A tyrosine on one of the target's helices sat at the heart of this site, with phenylalanines on a neighbouring strand and glutamates nearby. The target was a DUF5655 domain-containing protein from Sphaerisporangium, and the binder was a nanobody.

The target's sequence: MTGSISPDRQEGGGKADMAVTSDVVSQSTAAYYGTLLGGLNDGLRKHGIRGLVVRVIRLRLLFDDLGIPGYVSPELEVRGADNRLRATVTIVTGKSEPAYCVRPAGDAPQFLFPVEEGREALAYLVGTARDWQAAR

The starting nanobody: EVQLVESGGGLVQAGGSLRLSCVASGITISGNPMAWYRQPPGNERDWVATIFGKRTGYADSVKGRFTVSRDNAKNTLYLQMNSLEPEDTATYYCWDHTNNIWGQGTLVTVSS

Backbone model:
Amino acid sequence: MTGSISPDRQEGGGKADMAVTSDVVSQSTAAYYGTLLGGLNDGLRKHGIRGLVVRVIRLRLLFDDLGIPGYVSPELEVRGADNRLRATVTIVTGKSEPAYCVRPAGDAPQFLFPVEEGREALAYLVGTARDWQAAR
Amino acid sequence: EVQLVESGGGLVQAGGSLRLSCVASGITISGNPMAWYRQPPGNERDWVATIFGKRTGYADSVKGRFTVSRDNAKNTLYLQMNSLEPEDTATYYCWDHTNNIWGQGTLVTVSS
């Protein structure tokens, strides 16, 4: 897609640049989200379910090279006893407050749980992981 | 004994409606994520809809046409199916996510 007529100053590679930029959060935001996911992971551990909070730092390879590391929003990986990925959880921000976005690996639906509904998020995750553990 | 029993399937013309029921016995489903799946003839079982508390989710192919609901007093899960298409022909199963229990299924056939 070309930029508007108000010229090529419209950052022509916008899609790729925007995706890289929108993936990055501040260090303090990444730490906060990591704490939220860590709390959820503590609940998983109490049910004997394996979880791993994954943190990523992205180096930006932009032409002018600002050198500032980007912190990607952390992700909680939930795995069954067979080490297969059963779900991932991220923190998403809408217009009001952060929410757990729970994405099961299969066809089961993703749901958003406001962070104050962490018990419900945990219940959904436990059921998702147990299906694989109880499989015949 | 614990079981889920589906009913309400049958033969319906395209554009028609059906309401499926899934009655649970031996367990209480009100606090559980509950789902509908369907298996078209000769194909894999596909997710259709899920309900958990106030949350509902739908497969793209049924969004806007199907509505999942439950009646906790009757321990029953429902699937309202409107604007049915021949592609909706399948055996429909209810599933208790928490206990990993499936019903026996109810056949829905949509003819043109």

Every structure and outcome we will follow was computed, not measured. Numbering runs sequentially along each chain, without an antibody scheme.

That tyrosine, target Tyr124, met all three binder loops: Pro33 in CDR1, Phe52 in CDR2 and His97 in CDR3. A script chose substitutions and applied them to the best design so far, which we will call the working design.

## Design 1

Thr50Lys and Phe52Tyr, both in CDR2, were predicted to weaken binding greatly. Binder Thr50 had rested on target Pro109 and Phe111, and binder Phe52 on target Phe113, Glu120 and Tyr124. No reliable complex emerged, perhaps because this largely hydrophobic surface suited the added charge or hydroxyl poorly.

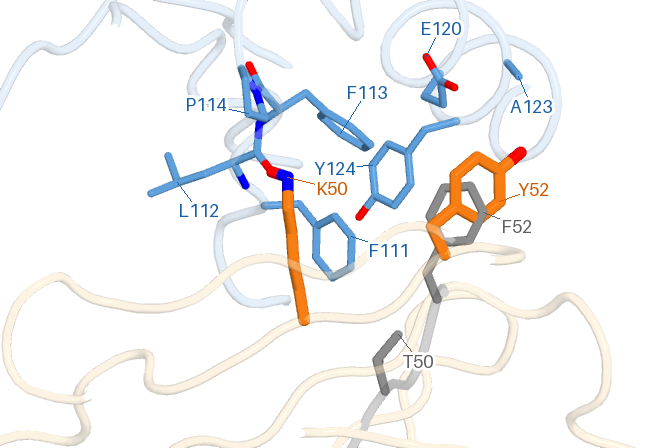
Phe52Tyr and Thr50Lys, with old side chains gray, new ones orange, and target residues including Phe111, Phe113 and Tyr124 blue. Dashes in these pictures mark polar contacts in a single prediction; the text goes by what most predictions agree on, which may be fewer bonds.

## Design 2

Thr50Pro and Gly57Lys in CDR2, with Trp95Leu and His97Tyr in CDR3, underperformed badly in silico. Binder His97 had hydrogen-bonded to target Thr128, while binder Trp95 had lacked a steady partner. The new placement was uncertain; proline may have distorted the backbone, but no substitution was isolated.

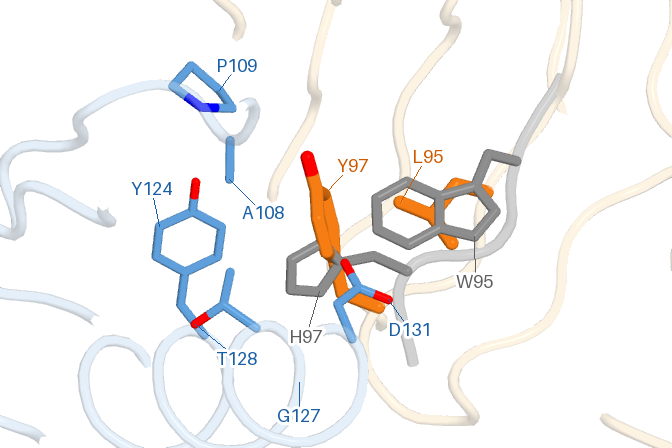
His97Tyr and Trp95Leu near target Ala108, Tyr124 and Thr128.

## Design 3

With Phe52Val and Gly53Ile in CDR2, the modelled interface improved greatly, and this became the working design. Valine kept phenylalanine's partners, target Phe113, Glu120 and Tyr124. Where glycine had made no lasting contact, isoleucine lay against target Arg119, Glu120 and Ala123, and the backbones of binder Ile53 and Lys54 hydrogen-bonded to that glutamate. Covering more of the helix probably outweighed losses elsewhere, including binder Arg55's bond to the target Leu112 backbone.

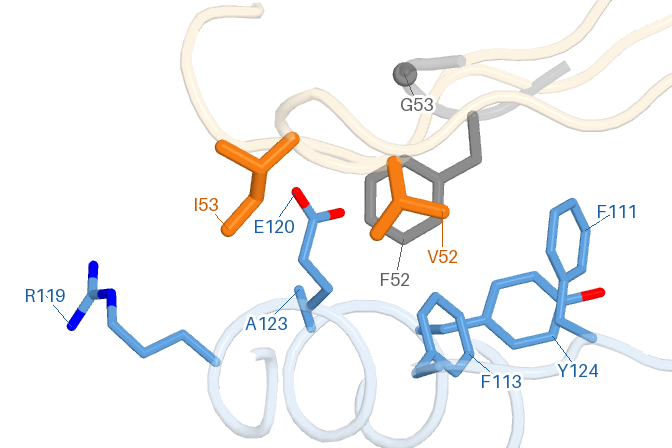
Phe52Val and Gly53Ile beside target Phe113, Arg119, Glu120 and Ala123.

## Design 4

Thr50Leu with Gly57Leu was far inferior by the score. Binder Thr50 had leaned on target Phe111, which binder Gly57 only grazed. The nanobody could not be placed reliably, so the contacts leave the cause open.

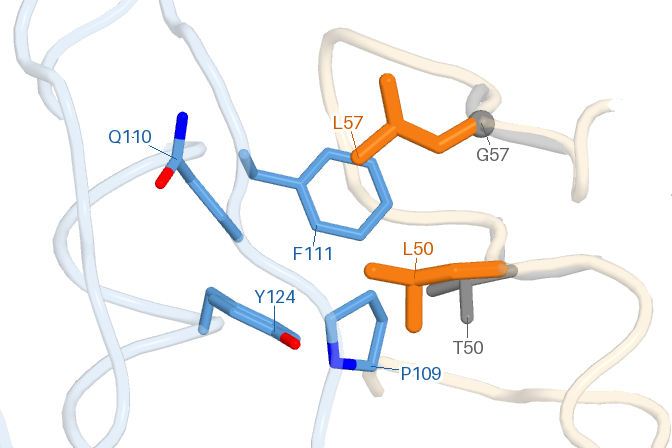
Thr50Leu and Gly57Leu overlaid on the earlier pose, near target Pro109 and Phe111.

## Design 5

Predicted binding weakened sharply with Thr50Val and Arg55Ser, and the docking became doubtful. Arg55, in the binder's CDR2, had lain along target Phe113 and Pro114 and formed a salt bridge with target Glu117. Serine has neither that reach nor that charge, although the valine may also have mattered.

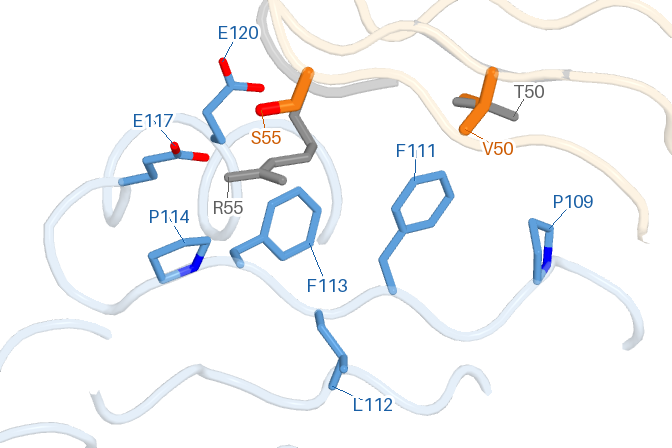
Arg55Ser and Thr50Val overlaid on the earlier pose, near target Phe111, Phe113 and Glu117.

## Design 6

Val52Phe and Gly57Thr underperformed severely in silico, giving no trustworthy complex. Phenylalanine had already fitted against target Phe113 and Tyr124 at the start, so suspicion falls more on threonine, which added bulk where glycine had skimmed target Phe111.

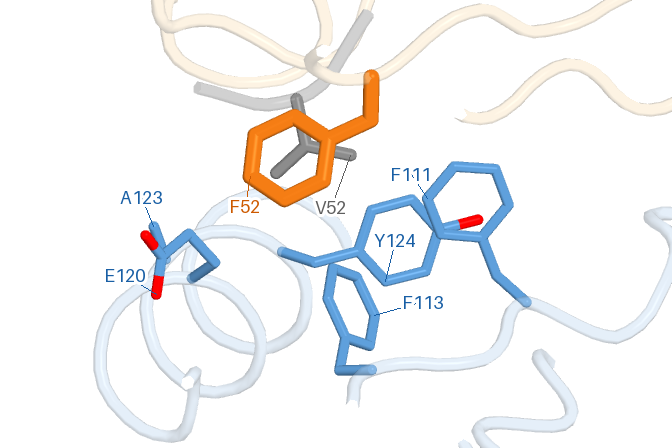
Val52Phe among target Phe113, Glu120 and Tyr124.

## Design 7

The modelled interface deteriorated greatly with Gly57Leu and His97Met. Leucine reached target Phe111, but binder Thr50 lost its hold there. Histidine had contacted target Tyr124, Gly127 and Thr128, hydrogen-bonding to the helix; methionine kept only Gly127. Those losses plausibly outweighed gains elsewhere, such as binder Arg45 meeting target Arg136.

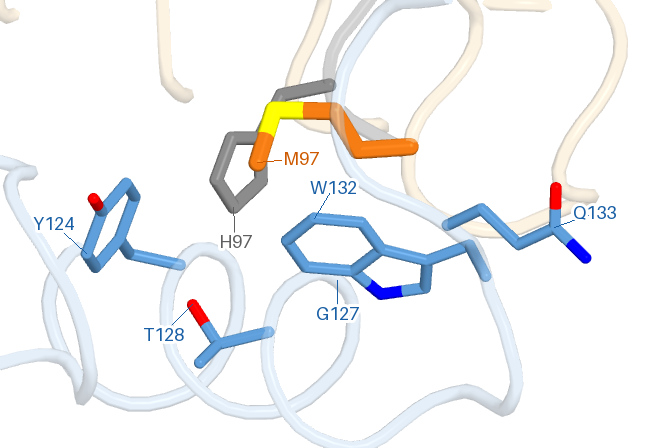
His97Met beside target Tyr124, Gly127 and Thr128.

## Design 8

Ile53His and Gly57Thr were predicted to weaken binding substantially, and the binder's position was unresolved. Polar histidine may have been a poor replacement for isoleucine against target Arg119, Glu120 and Ala123, or threonine may again have crowded target Phe111.

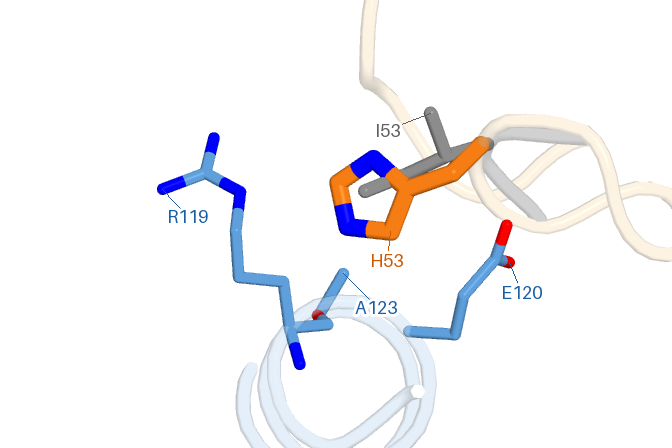
Ile53His overlaid on the earlier pose, near target Arg119, Glu120 and Ala123.

## Design 9

Val52Asp, Lys54Asn, Arg55Lys and Thr98Ile together were far inferior by the score. Without a dependable structure we can only infer a cause. Aspartate would have put a negative charge where valine had met target Phe113, Tyr124 and the already negative Glu120.

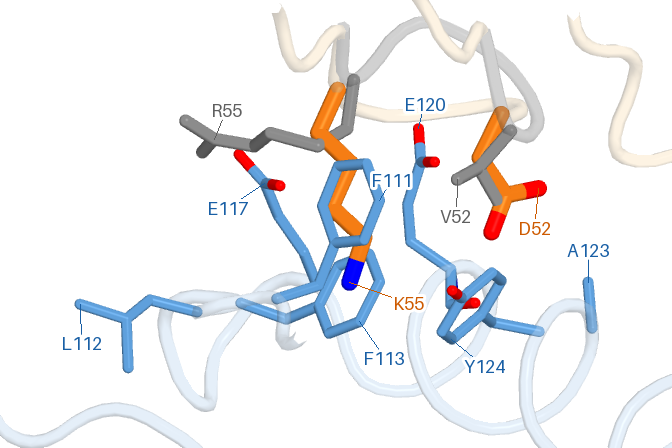
Arg55Lys and Val52Asp near target Phe113, Glu117 and Glu120.

## Design 10

Thr98Asn and Asn100Gly, in CDR3, outperformed the working design in silico and were carried forward. Binder Thr98 had hydrogen-bonded to target Arg130 through its backbone. Asparagine kept that bond, added its side chain's, and gained a backbone bond to target Trp132. Glycine gave up most of binder position 100's contact with that tryptophan, but its flexibility may have helped the loop settle.

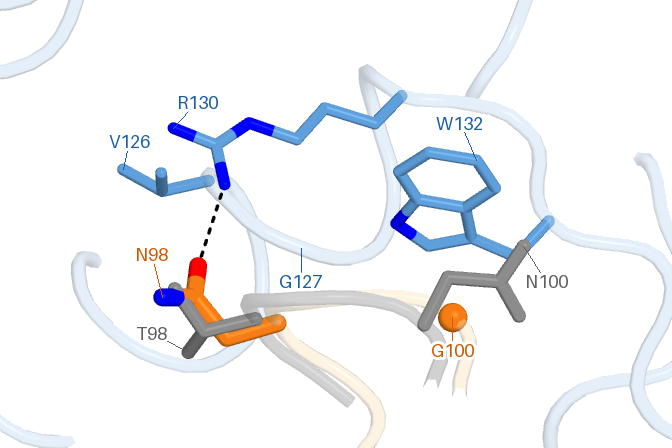
Thr98Asn and Asn100Gly beside target Arg130 and Trp132.

## Design 11

With Val52Phe and Ile53Arg, the modelled interface deteriorated. Phenylalanine kept valine's partners, while arginine formed a salt bridge with target Glu120 but lost target Arg119 and Ala123. The binder shifted, and its Lys54 backbone let go of that glutamate. The new charge pair apparently did not repay these losses.

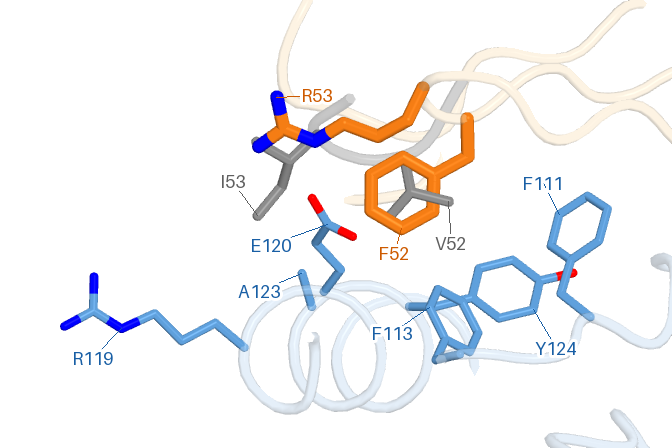
Val52Phe and Ile53Arg near target Phe113, Glu120 and Tyr124.

## Design 12

Ile53Arg paired with Thr56Ile underperformed heavily in silico, leaving no credible docking. Binder Thr56 had only brushed target Phe111, so losing binder Ile53's fit against the helix seems the likelier cause.

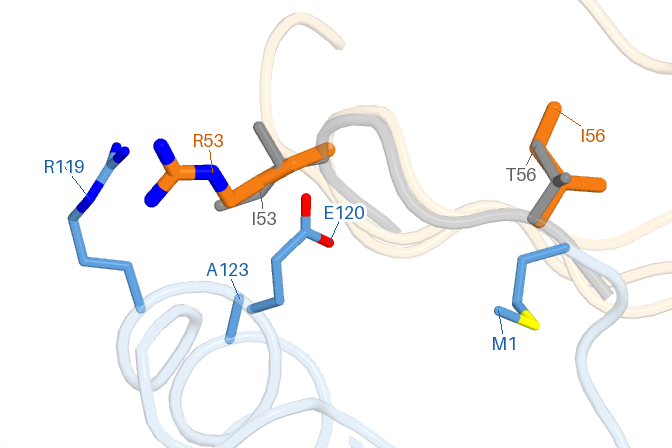
Ile53Arg and Thr56Ile overlaid on the earlier pose, near target Arg119, Glu120 and Ala123.

## Design 13

Ile53Arg and Lys54Phe were predicted to weaken binding greatly. Both original residues had held target Glu120 through their backbones. The replacements may have disturbed this stretch of CDR2, but the model was too uncertain to tell.

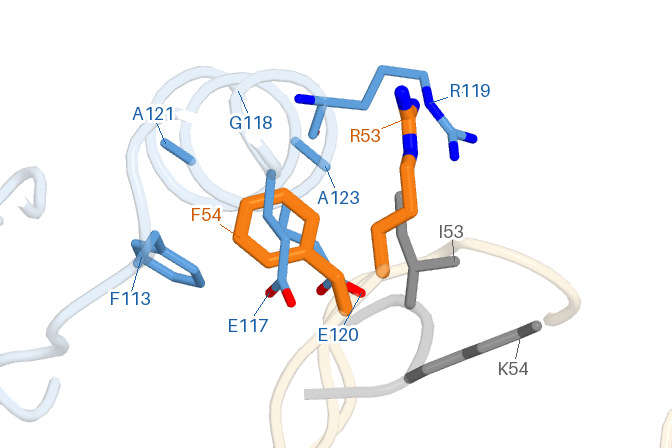
Ile53Arg and Lys54Phe overlaid on the earlier pose, near target Glu117, Arg119 and Glu120.

## Design 14

Gly31Ser in CDR1, with Thr50Gly, proved far inferior by the score and yielded no convincing complex. Binder Gly31 had scarcely reached target Ala123, whereas removing binder Thr50's side chain presumably cost its contact with target Phe111.

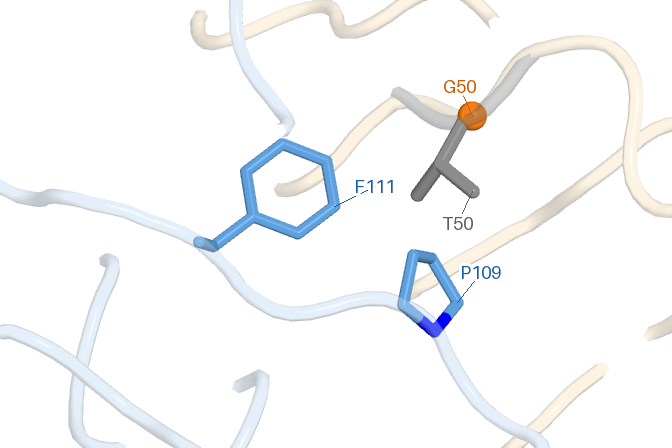
Thr50Gly overlaid on the earlier pose, near target Pro109 and Phe111.

## Design 15

Predicted binding fell steeply with Lys54Ser and Gly100Asp, and the placement became unreliable. Lysine had engaged target Glu120 only through its backbone, and glycine had just grazed target Trp132, so the contacts do not explain this result.

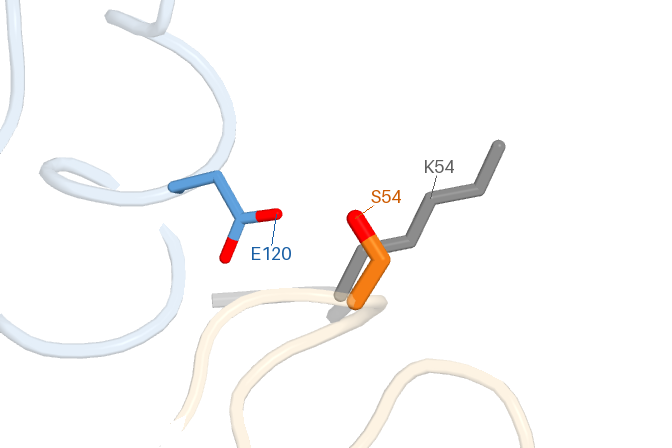
Lys54Ser overlaid on the earlier pose, beside target Glu120.

## Design 16

Ile53Glu, Thr56Met, Gly57Gln and His97Leu underperformed by a wide margin in silico, with no settled arrangement. The new glutamate may have been repelled by target Glu120, and leucine could not supply histidine's side-chain hydrogen bonds to target Tyr124 and Thr128.

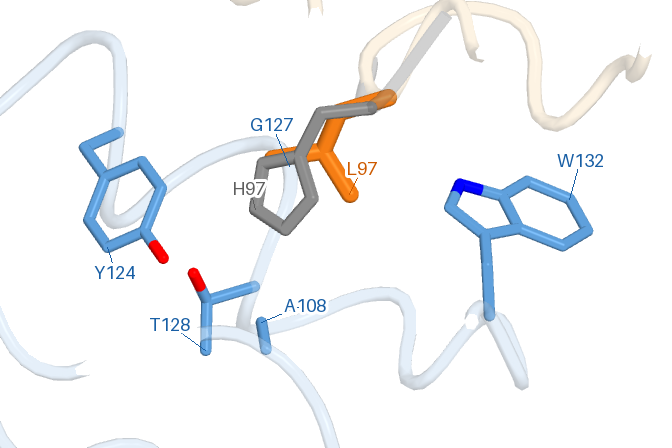
His97Leu overlaid on the earlier pose, near target Tyr124, Thr128 and Trp132.

## Design 17

Pro33Thr, Val52Phe, Thr56Ile and His97Tyr were predicted to strengthen binding, and all were kept. Threonine retained target Tyr124 and added Thr128, phenylalanine added target Ala123, and isoleucine still only skimmed target Phe111. Tyrosine gave up histidine's side-chain hydrogen bonds and lay against target Ala108 and Thr128, keeping a backbone bond to target Trp132.

The binder shifted, bringing its framework Tyr37 and Trp47 onto target Asp107, with a hydrogen bond from the tyrosine. Binder Trp47 and Thr50 left target Phe111, and binder Ile53 lost its backbone bond to target Glu120. The gain may reflect this whole rearrangement; no single substitution can be credited.

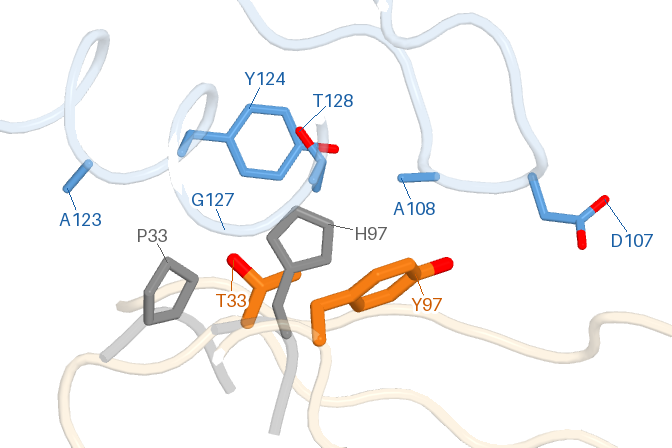
His97Tyr and Pro33Thr near target Asp107, Ala108, Tyr124 and Thr128.

## What the predictions favored

Design 17 was the best overall, far superior to the start by the score, with a confidently modelled interface. It carried Pro33Thr, Gly53Ile, Thr56Ile, His97Tyr, Thr98Asn and Asn100Gly, with Phe52 restored.

Its sequence: EVQLVESGGGLVQAGGSLRLSCVASGITISGNTMAWYRQPPGNERDWVATIFIKRIGYADSVKGRFTVSRDNAKNTLYLQMNSLEPEDTATYYCWDYNNGIWGQGTLVTVSS

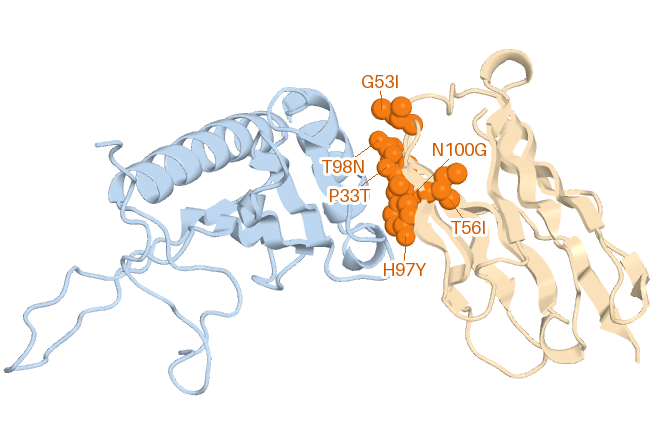
The final complex, with the target pale blue, the binder pale orange, and side chains that differ from the start as orange spheres.

The predictions favored hydrophobic cover for the target helix around Glu120 and Tyr124: valine or phenylalanine at binder position 52, depending on its companions, and isoleucine at 53. They favored long, positive arginine at binder position 55, finally spanning target Phe111 and Phe113 and pairing with Glu117 and Glu120.

Binder Thr33 and Tyr97 shared target Thr128, while binder aromatics Tyr37 and Trp47 met the target's Asp107 loop, and binder Trp95 met target Trp132. Binder Asn98 and Gly100 helped as a pair, although neither was among the final main contacts.

The predictions disfavored designs with charge at binder positions 52 or 53, any tested replacement of Thr50, Lys54 or Arg55, or a side chain in place of Gly57. Those substitutions always came with others, so treat them as cautions: Val52Phe, Thr56Ile and His97Tyr each appeared in a much poorer design before appearing in the best.